The starting design was an 88-residue minibinder that lay with its second and fourth helices against a bacterial DUF2695 domain-containing protein. All structures and binding effects described here were inferred by computation, not observed in experiments.

Target sequence: MNQTDNKKMRQHYKDLQRQAFESSLPMARELFLDLFDYLNEQSETTGCNHDFSLTEQFLRDKQVNNVEEVLEFLRENGGYCDCEVIFNVEEKFEE

Starting binder sequence: SPNISPAKAERLARIIMEFLKNNDMSEAARLIMQLLKREVDSYADAIAVLEEAEEMIIAAGGDTPRGKRNLKVIRAALRFVRRKLAKQ

Predicted starting complex, target first:
């Protein structure tokens, strides 16, 4: 397999992973993007409490019905607190 | 389009590198955003500074555990600022 074929194969697997990730979302993609904006704005004035307090506040304020499912999704993707959502989970929404 | 001079962008990027060196990730992220709000007038200028800092991290060893940690902080800041610029 030459270098061009390897690059095409790696891109194909990335596309499949991206599709699986999108289908796994427990709420709308745009609501996650709004969550990330909220957390980034709050982090300018607030240190990390090492919990989901800001995330939970956002989800309840948006009247999300499956808050626990969303929190479990965040943990599965490396976010165990508001800070880790920014550092670890948000990057998975790129591309 | 950024208006910031290369010398100013480099100076601010070096300050950001000191924040990354001396603080945990969340505190470094907070200090970086406070610095940019104080020192630059546009999201485009903020991006230029952050891109300079990203290049400094890569040059210092982006594949090391410390480099990867620092890239997570810088890239989180870039995502946020780029999103703000796109919403203007």
């Amino acid at each position: 397999m030459n270098q061009t074929d390897n690059k095409k194969m790696r891109q194909h697997y990335k596309d499949l992973q991206r599709q699986a990730f999108e289908s796994s979302l427990p709420m709308a993609r745009e609501l996650f993007l709004d969550l990330f904006d909220y957390l980034n704005e709050q982090s300018e004035t607030t240190g990390c409490n090492h919990d989901f307090s800001l995330t939970e506040q956002f989800l309840r304020d948006k009247q999300v019905n499956n808050v626990e499912e969303v929190l479990e999704f965040l943990r599965e993707n490396g976010g165990y607190c508001d800070c880790e959502v920014i550092f670890n989970v948000e990057e998975k929404f790129e591309e | 389009s950024p208006n910031i001079s290369p010398a100013k962008a480099e100076r601010l990027a070096r300050i950001i590198m000191e924040f990354l060196k001396n603080n945990d990730m969340s505190e470094a992220a907070r200090l970086i955003m406070q610095l940019l709000k104080r020192e630059v007038d546009s999201y485009a200028d903020a991006i230029a500074v952050l891109e300079e800092a990203e290049e400094m991290i890569i040059a210092a060893g982006g594949d090391t555990p410390r480099g990867k940690r620092n890239l997570k902080v810088i890239r989180a800041a870039l995502r946020f600022v780029r999103r703000k610029l796109a919403k203007q």

The target offered a largely helical, acidic surface with an aromatic side chain, F87, against which the binder rested M25, A29 and A76. On the binder's second helix, R30, Q34 and K37 gathered around target E44. Along the fourth, K72 met target N88 and E91, while R79 hydrogen-bonded to the backbone of target I86 and formed salt bridges with E90 and E94. Farther along, binder F80 lay against target N40 and E41, K84 paired with target E41, and R83 and K87 paired with target D37. This design served as the initial reference, giving way whenever a variant was predicted to do better.

The first design combined S26H in the second helix with F80H in the fourth. Taken together, the replacements appeared to favor binding in the prediction. Binder S26 had only grazed the target, whereas histidine settled against target S43, G47, C48 and C83 and hydrogen-bonded to the backbone of T46 and C48. A loop often leaves backbone groups free, and a compact polar ring can bond to them while covering the nearby surface. Binder H80 kept the packing of the phenylalanine and added a hydrogen bond to target E44. Either change could have contributed, and both entered the reference.

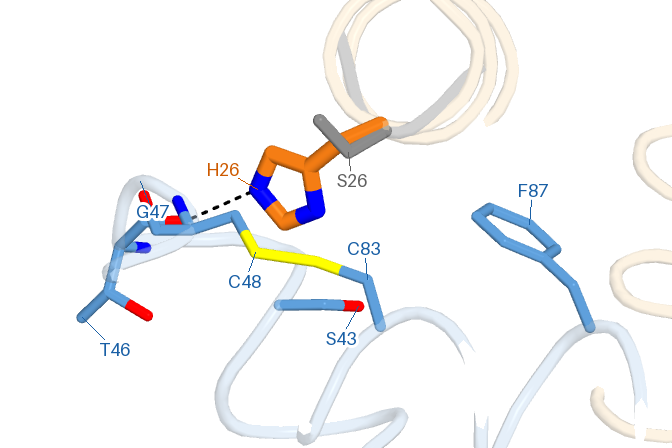
Binder S26H beside target S43, T46, G47, C48, C83 and F87, with the old side chain in gray, the new one in orange and target residues in blue. The close-ups each come from a single predicted structure, whose polar contacts are dashed; the description keeps to bonds found in a majority of the models.

The next design carried D24S in a loop, Q34N in the second helix, A44E in the third and K84L in the fourth. Predicted affinity following these replacements turned out higher. Binder positions 24 and 44 made no lasting contact with the target before or after. Q34 had already lost its hold on target E44 in the reference, and N34 merely brushed that residue. L84 gave up the salt bridge to target E41, and binder H80 also stopped packing there. The contacts did not explain the gain, but all four replacements were carried forward.

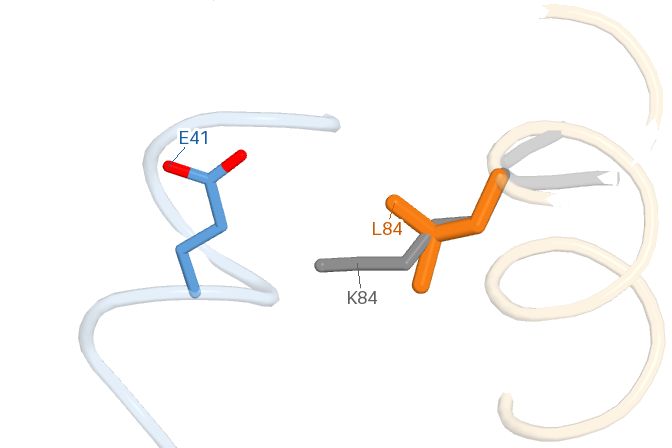
Binder K84L beside target E41.

A variant with H26Q and H80S probably bound far less strongly than the reference, according to the calculation. Binder Q26 retained packing only against target C83, losing the backbone hydrogen bonds and the broader fit against the loop. S80 still touched target N40, as the histidine had. The visible loss therefore lay at position 26, suggesting that a flexible amide was a poor substitute for the ring, although the two replacements were not separated. Neither was kept.

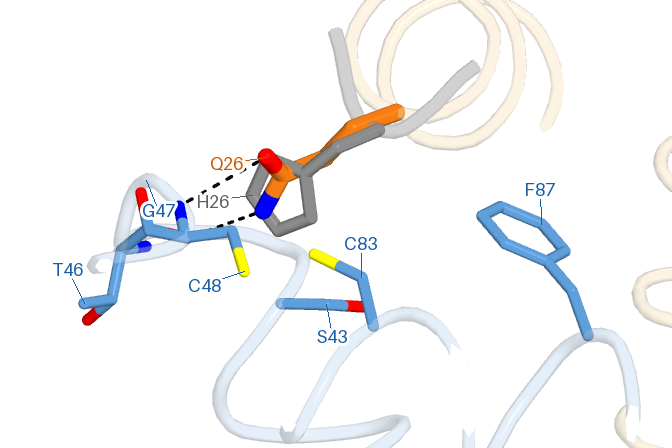
Binder H26Q with target S43, T46, G47, C48, C83 and F87.

H26W, N34K, H80R and R83H were then introduced together. There was reason to expect that they made binding much weaker. The tryptophan covered more of the target, reaching L54, D82 and I86, but lacked the hydrogen bond to the C48 backbone. Binder R80 gained salt bridges to target D37 and E41, while H83 held D37 by a hydrogen bond in place of a salt bridge, and K34 found no steady partner. An oversized ring at 26 or the loss of charge at 83 may have outweighed the added contacts. The reference stood.

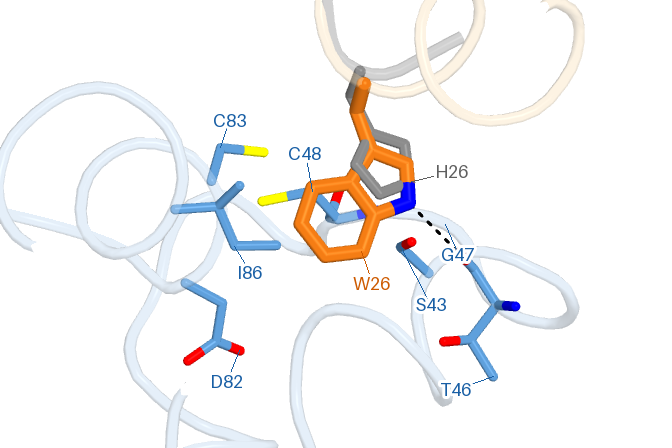
Binder H26W among target S43, T46, G47, C48, D82, C83 and I86.

H26S and H80F restored the starting residues at those positions. Per the model, the pair probably lowered affinity for the target. Binder F80 regained its packing against target E41, but S26 again only skimmed target C48, C83 and F87, with no hydrogen bonds to the loop. The result agreed with the first design and suggested that the extra packing at 80 could not repay the loss at 26. Both histidines stayed.

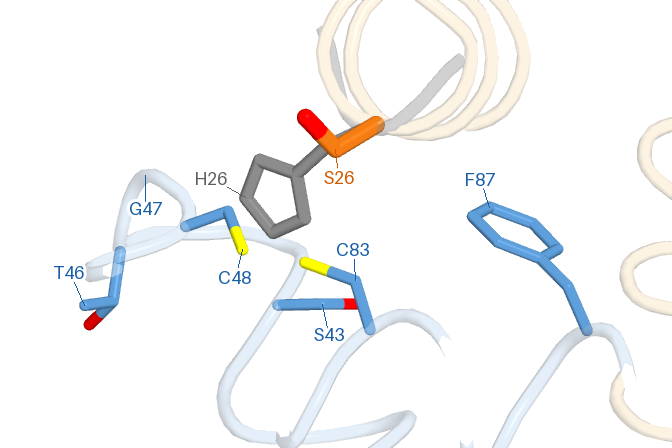
Binder H26S with target S43, T46, G47, C48, C83 and F87.

Taken as a pair, K72R and V73A in the fourth helix appeared to disfavor modelled binding strongly. Binder R72 kept the salt bridge to target E91 but exchanged the hydrogen bond to N88 for packing and a backbone hydrogen bond at F87. Position 73 made only glancing contact with target F87 as either valine or alanine. The lost bond to N88 or the smaller side chain at 73 may have mattered, though these modest shifts did not fully account for so large an effect. The design was set aside.

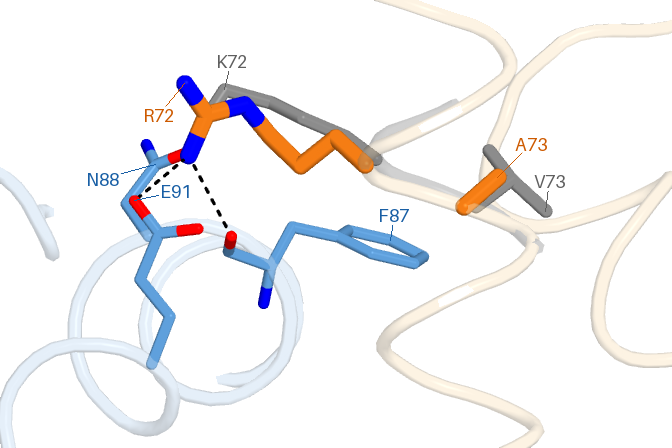
Binder K72R and V73A near target F87, N88 and E91.

Computed affinity following the single replacement A29K, in the second helix, turned out higher. The alanine had reached only target F87. Lysine kept that contact, extended it to I86 and hydrogen-bonded to N40 and S43. Elsewhere, binder N34 and K72 gained hydrogen bonds to the backbone of target E44 and F87, respectively. Lysine has a hydrocarbon stem and a polar tip, suited to a site where nonpolar and polar residues adjoin, and its length probably let it occupy space that alanine had left empty. This design became the reference.

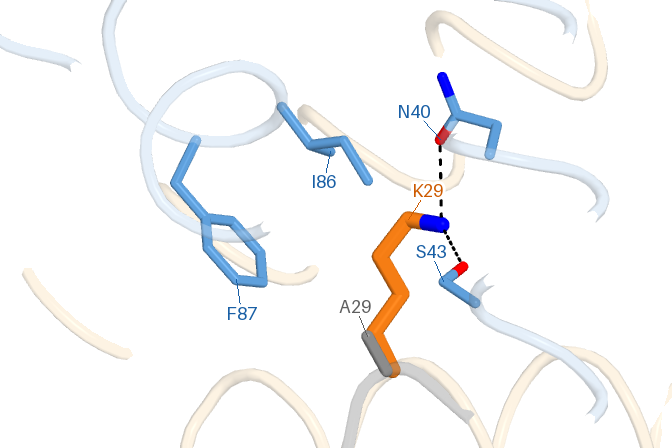
Binder A29K among target N40, S43, I86 and F87.

The variant bearing K29Q, K37H, K72L and R83Y was predicted to bind far less strongly. It could not be placed reliably on the target, so its new contacts were unknown. In the reference, binder K37, K72 and R83 had formed salt bridges with target E44, E91 and D37, respectively, and K29 had bonded to target N40 and S43. Removing so much positive charge opposite an acidic surface was a plausible cause, with no single replacement identifiable as responsible. None was retained.

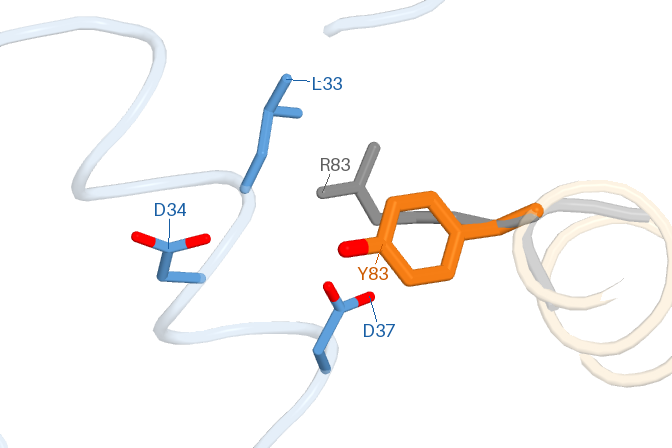
Binder R83Y, laid onto the reference pose, near target L33, D34 and D37.

With R79F and R83E, both in the fourth helix, there was reason to expect much weaker binding. Again no dependable arrangement of the complex emerged. Phenylalanine could not reproduce the salt bridges of binder R79 to target E90 and E94 or its hydrogen bond to the I86 backbone. Glutamate at 83 would, in the old pose, have faced the like charge of target D37. Both changes probably spoiled the electrostatic match, and the arginines remained.

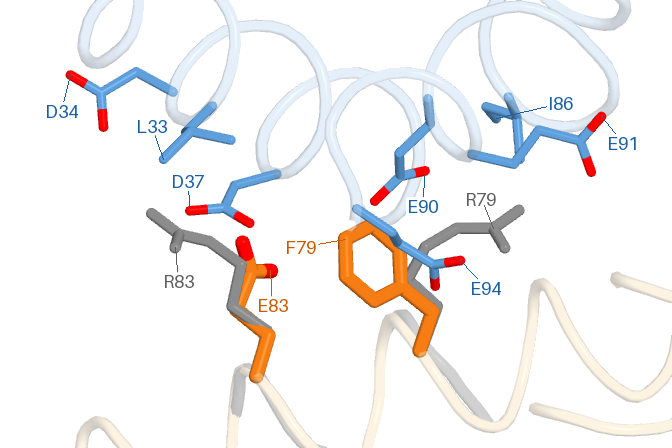
Binder R79F and R83E, superimposed on the reference pose, with target L33, D34, D37, I86, E90, E91 and E94.

Per the model, N34D in the second helix probably did not alter affinity appreciably. The aspartate lost the hydrogen bond that asparagine had made to the backbone of target E44, and binder M33 ceased to pack against the same residue. These contacts therefore seemed to contribute little. With nothing gained, the reference kept N34.

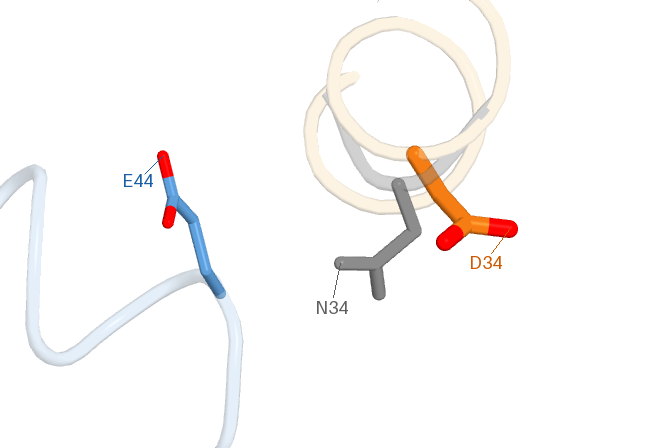
Binder N34D beside target E44.

Taken together, K29F and H80R appeared neutral for predicted binding. Binder F29 packed against target S43, I86 and F87 without the hydrogen bonds of the lysine, while R80 stayed against target N40 and added a salt bridge to D37. Binder M33 and N34 lost their contacts with target E44, and K72 its bond to the target F87 backbone. Filling the space at 29 may have mattered more than charge, or the new salt bridge may have offset a loss. The reference was unchanged.

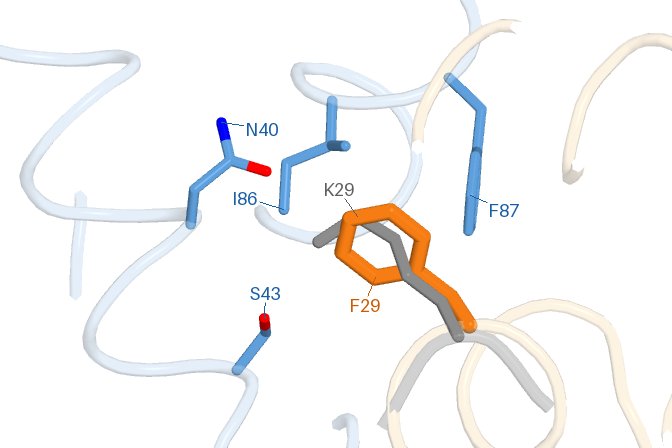
Binder K29F among target N40, S43, I86 and F87.

Modelled affinity following K37R, in the second helix, turned out essentially unchanged. Arginine preserved the salt bridge to target E44 and added packing against it. Binder H80 gained a hydrogen bond to E44 as N34 lost its own, and binder R83 no longer touched target L33. Either positive side chain seemed able to serve at 37, and the lysine was left in place.

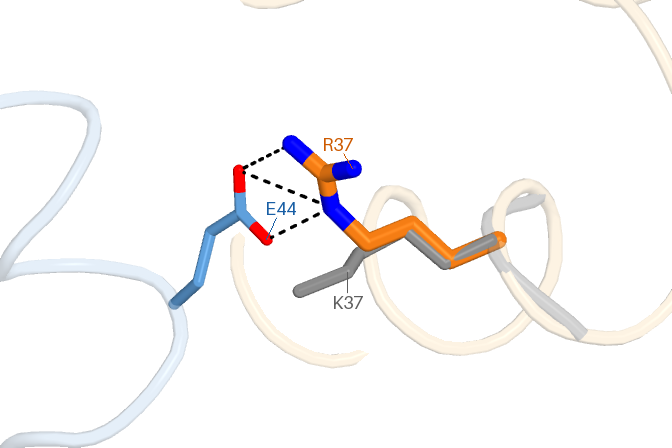
Binder K37R beside target E44.

The variant with M33N in the second helix and H80Q in the fourth was expected to bind about as strongly as the reference. Binder N33 lay against target E44 as the methionine had, and Q80 kept the contact with target N40 while hydrogen-bonding to E44. The bonds from binder K29 to target S43 and from binder N34 to the E44 backbone disappeared. Small gains and losses apparently balanced, and the pair was not adopted.

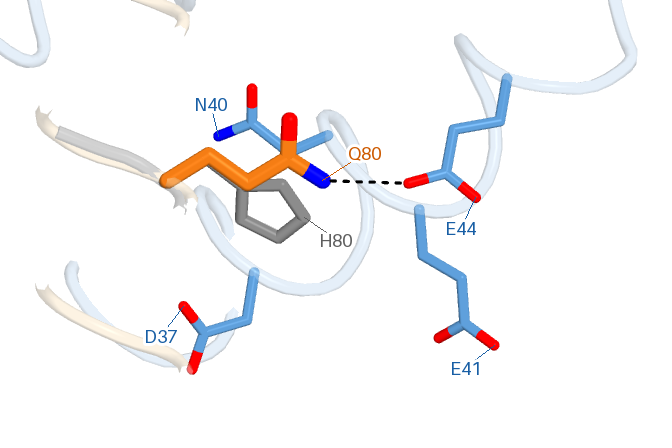
Binder H80Q with target D37, N40, E41 and E44.

The next design paired K29R with R79Q, and there was reason to expect that it bound much more weakly. Binder R29 still reached target N40 and F87 but no longer S43 or I86. Q79 remained against target E90 and E94 and bonded to the E90 backbone, yet lost the salt bridges and the bond to the I86 backbone. The backbone hydrogen bonds made by binder N34 and K72 also went. Loss of charge beside the target's glutamates was a likely cause, though a poorer fit at 29 may have shared in it. Neither replacement was kept.

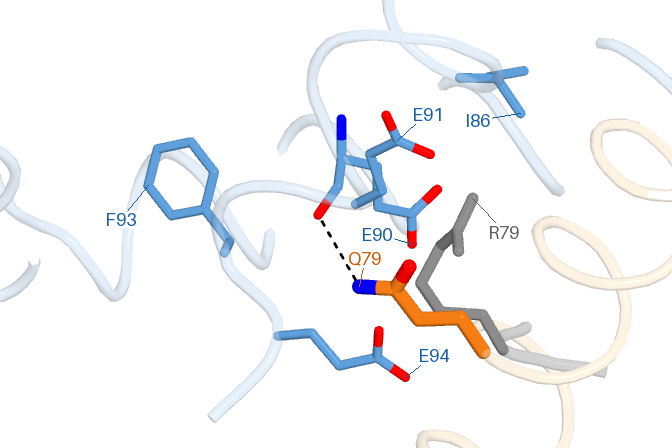
Binder R79Q near target I86, E90, E91, F93 and E94.

K29M and R30L in the second helix were combined with V73I and A76L in the fourth. Per the model, they probably lowered affinity sharply. No trustworthy pose was obtained. In the reference, binder K29, V73 and A76 had all pressed against target F87, and R30 against target E44. Larger side chains at 73 and 76 may have crowded the aromatic ring, while the other replacements removed positive charge. The reference again stood.

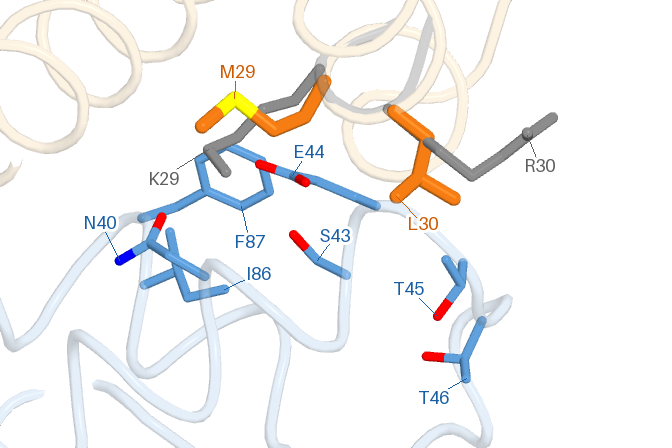
Binder R30L and K29M, laid onto the reference pose, with target N40, S43, E44, T45, T46, I86 and F87.

Taken together, H80Y and R83L in the fourth helix appeared to disfavor computed binding heavily. The position of this variant on the target was also uncertain. Leucine might have preserved the packing of binder R83 against target L33, but could not pair with D37, and tyrosine would have put a larger ring beside target N40. Since position 80 had accommodated several side chains, the lost arginine was the likelier explanation. These replacements were dropped.

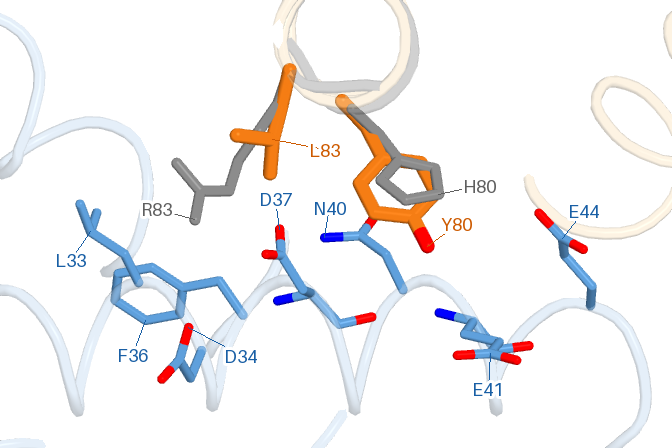
Binder R83L and H80Y, superimposed on the reference pose, near target L33, D37, N40, E41 and E44.

The best design overall was the one that introduced A29K, which also carried D24S, S26H, Q34N, A44E, F80H and K84L. It was predicted to bind far better than the starting design, with a confidently modelled interface.

Final binder sequence: SPNISPAKAERLARIIMEFLKNNSMHEAKRLIMNLLKREVDSYEDAIAVLEEAEEMIIAAGGDTPRGKRNLKVIRAALRHVRRLLAKQ

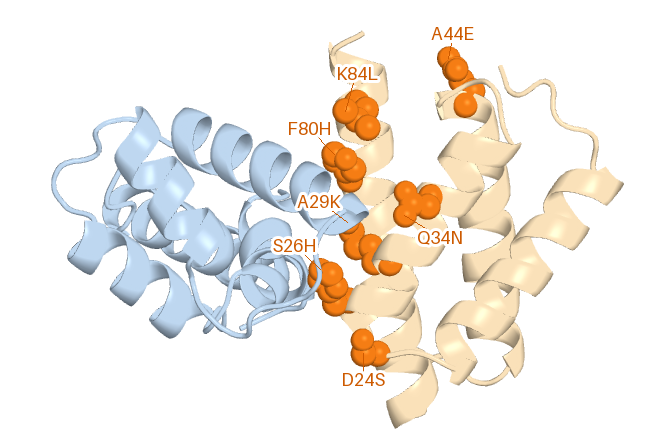
The final complex, with the target in pale blue, the binder in pale orange and the side chains that differ from the start as orange spheres.

For this target, the predictions favored a binder that surrounded F87 with close packing and met the neighboring acidic residues with positive charge. On the binder's second helix, that meant histidine at 26, fitted against the target loop from T46 to C48, and a side chain at 29 able to reach target S43 and I86 as well as F87. Lysine at 29 was the only gain isolated by a single replacement. Binder M25, V73 and A76 completed the packing around F87. On the fourth helix, the favored designs kept K72 against target N88 and E91, R79 against E90 and E94, and R83 against D37.

Binder positions 33, 34 and 80 appeared more permissive, 37 accepted lysine or arginine, and the salt bridge from 84 seemed dispensable. The predictions argued against replacing H26 with serine, glutamine or tryptophan, removing the charge of R79 or R83, or altering the residues at 72, 73 and 76, although each of these cautions rested on designs with more than one replacement.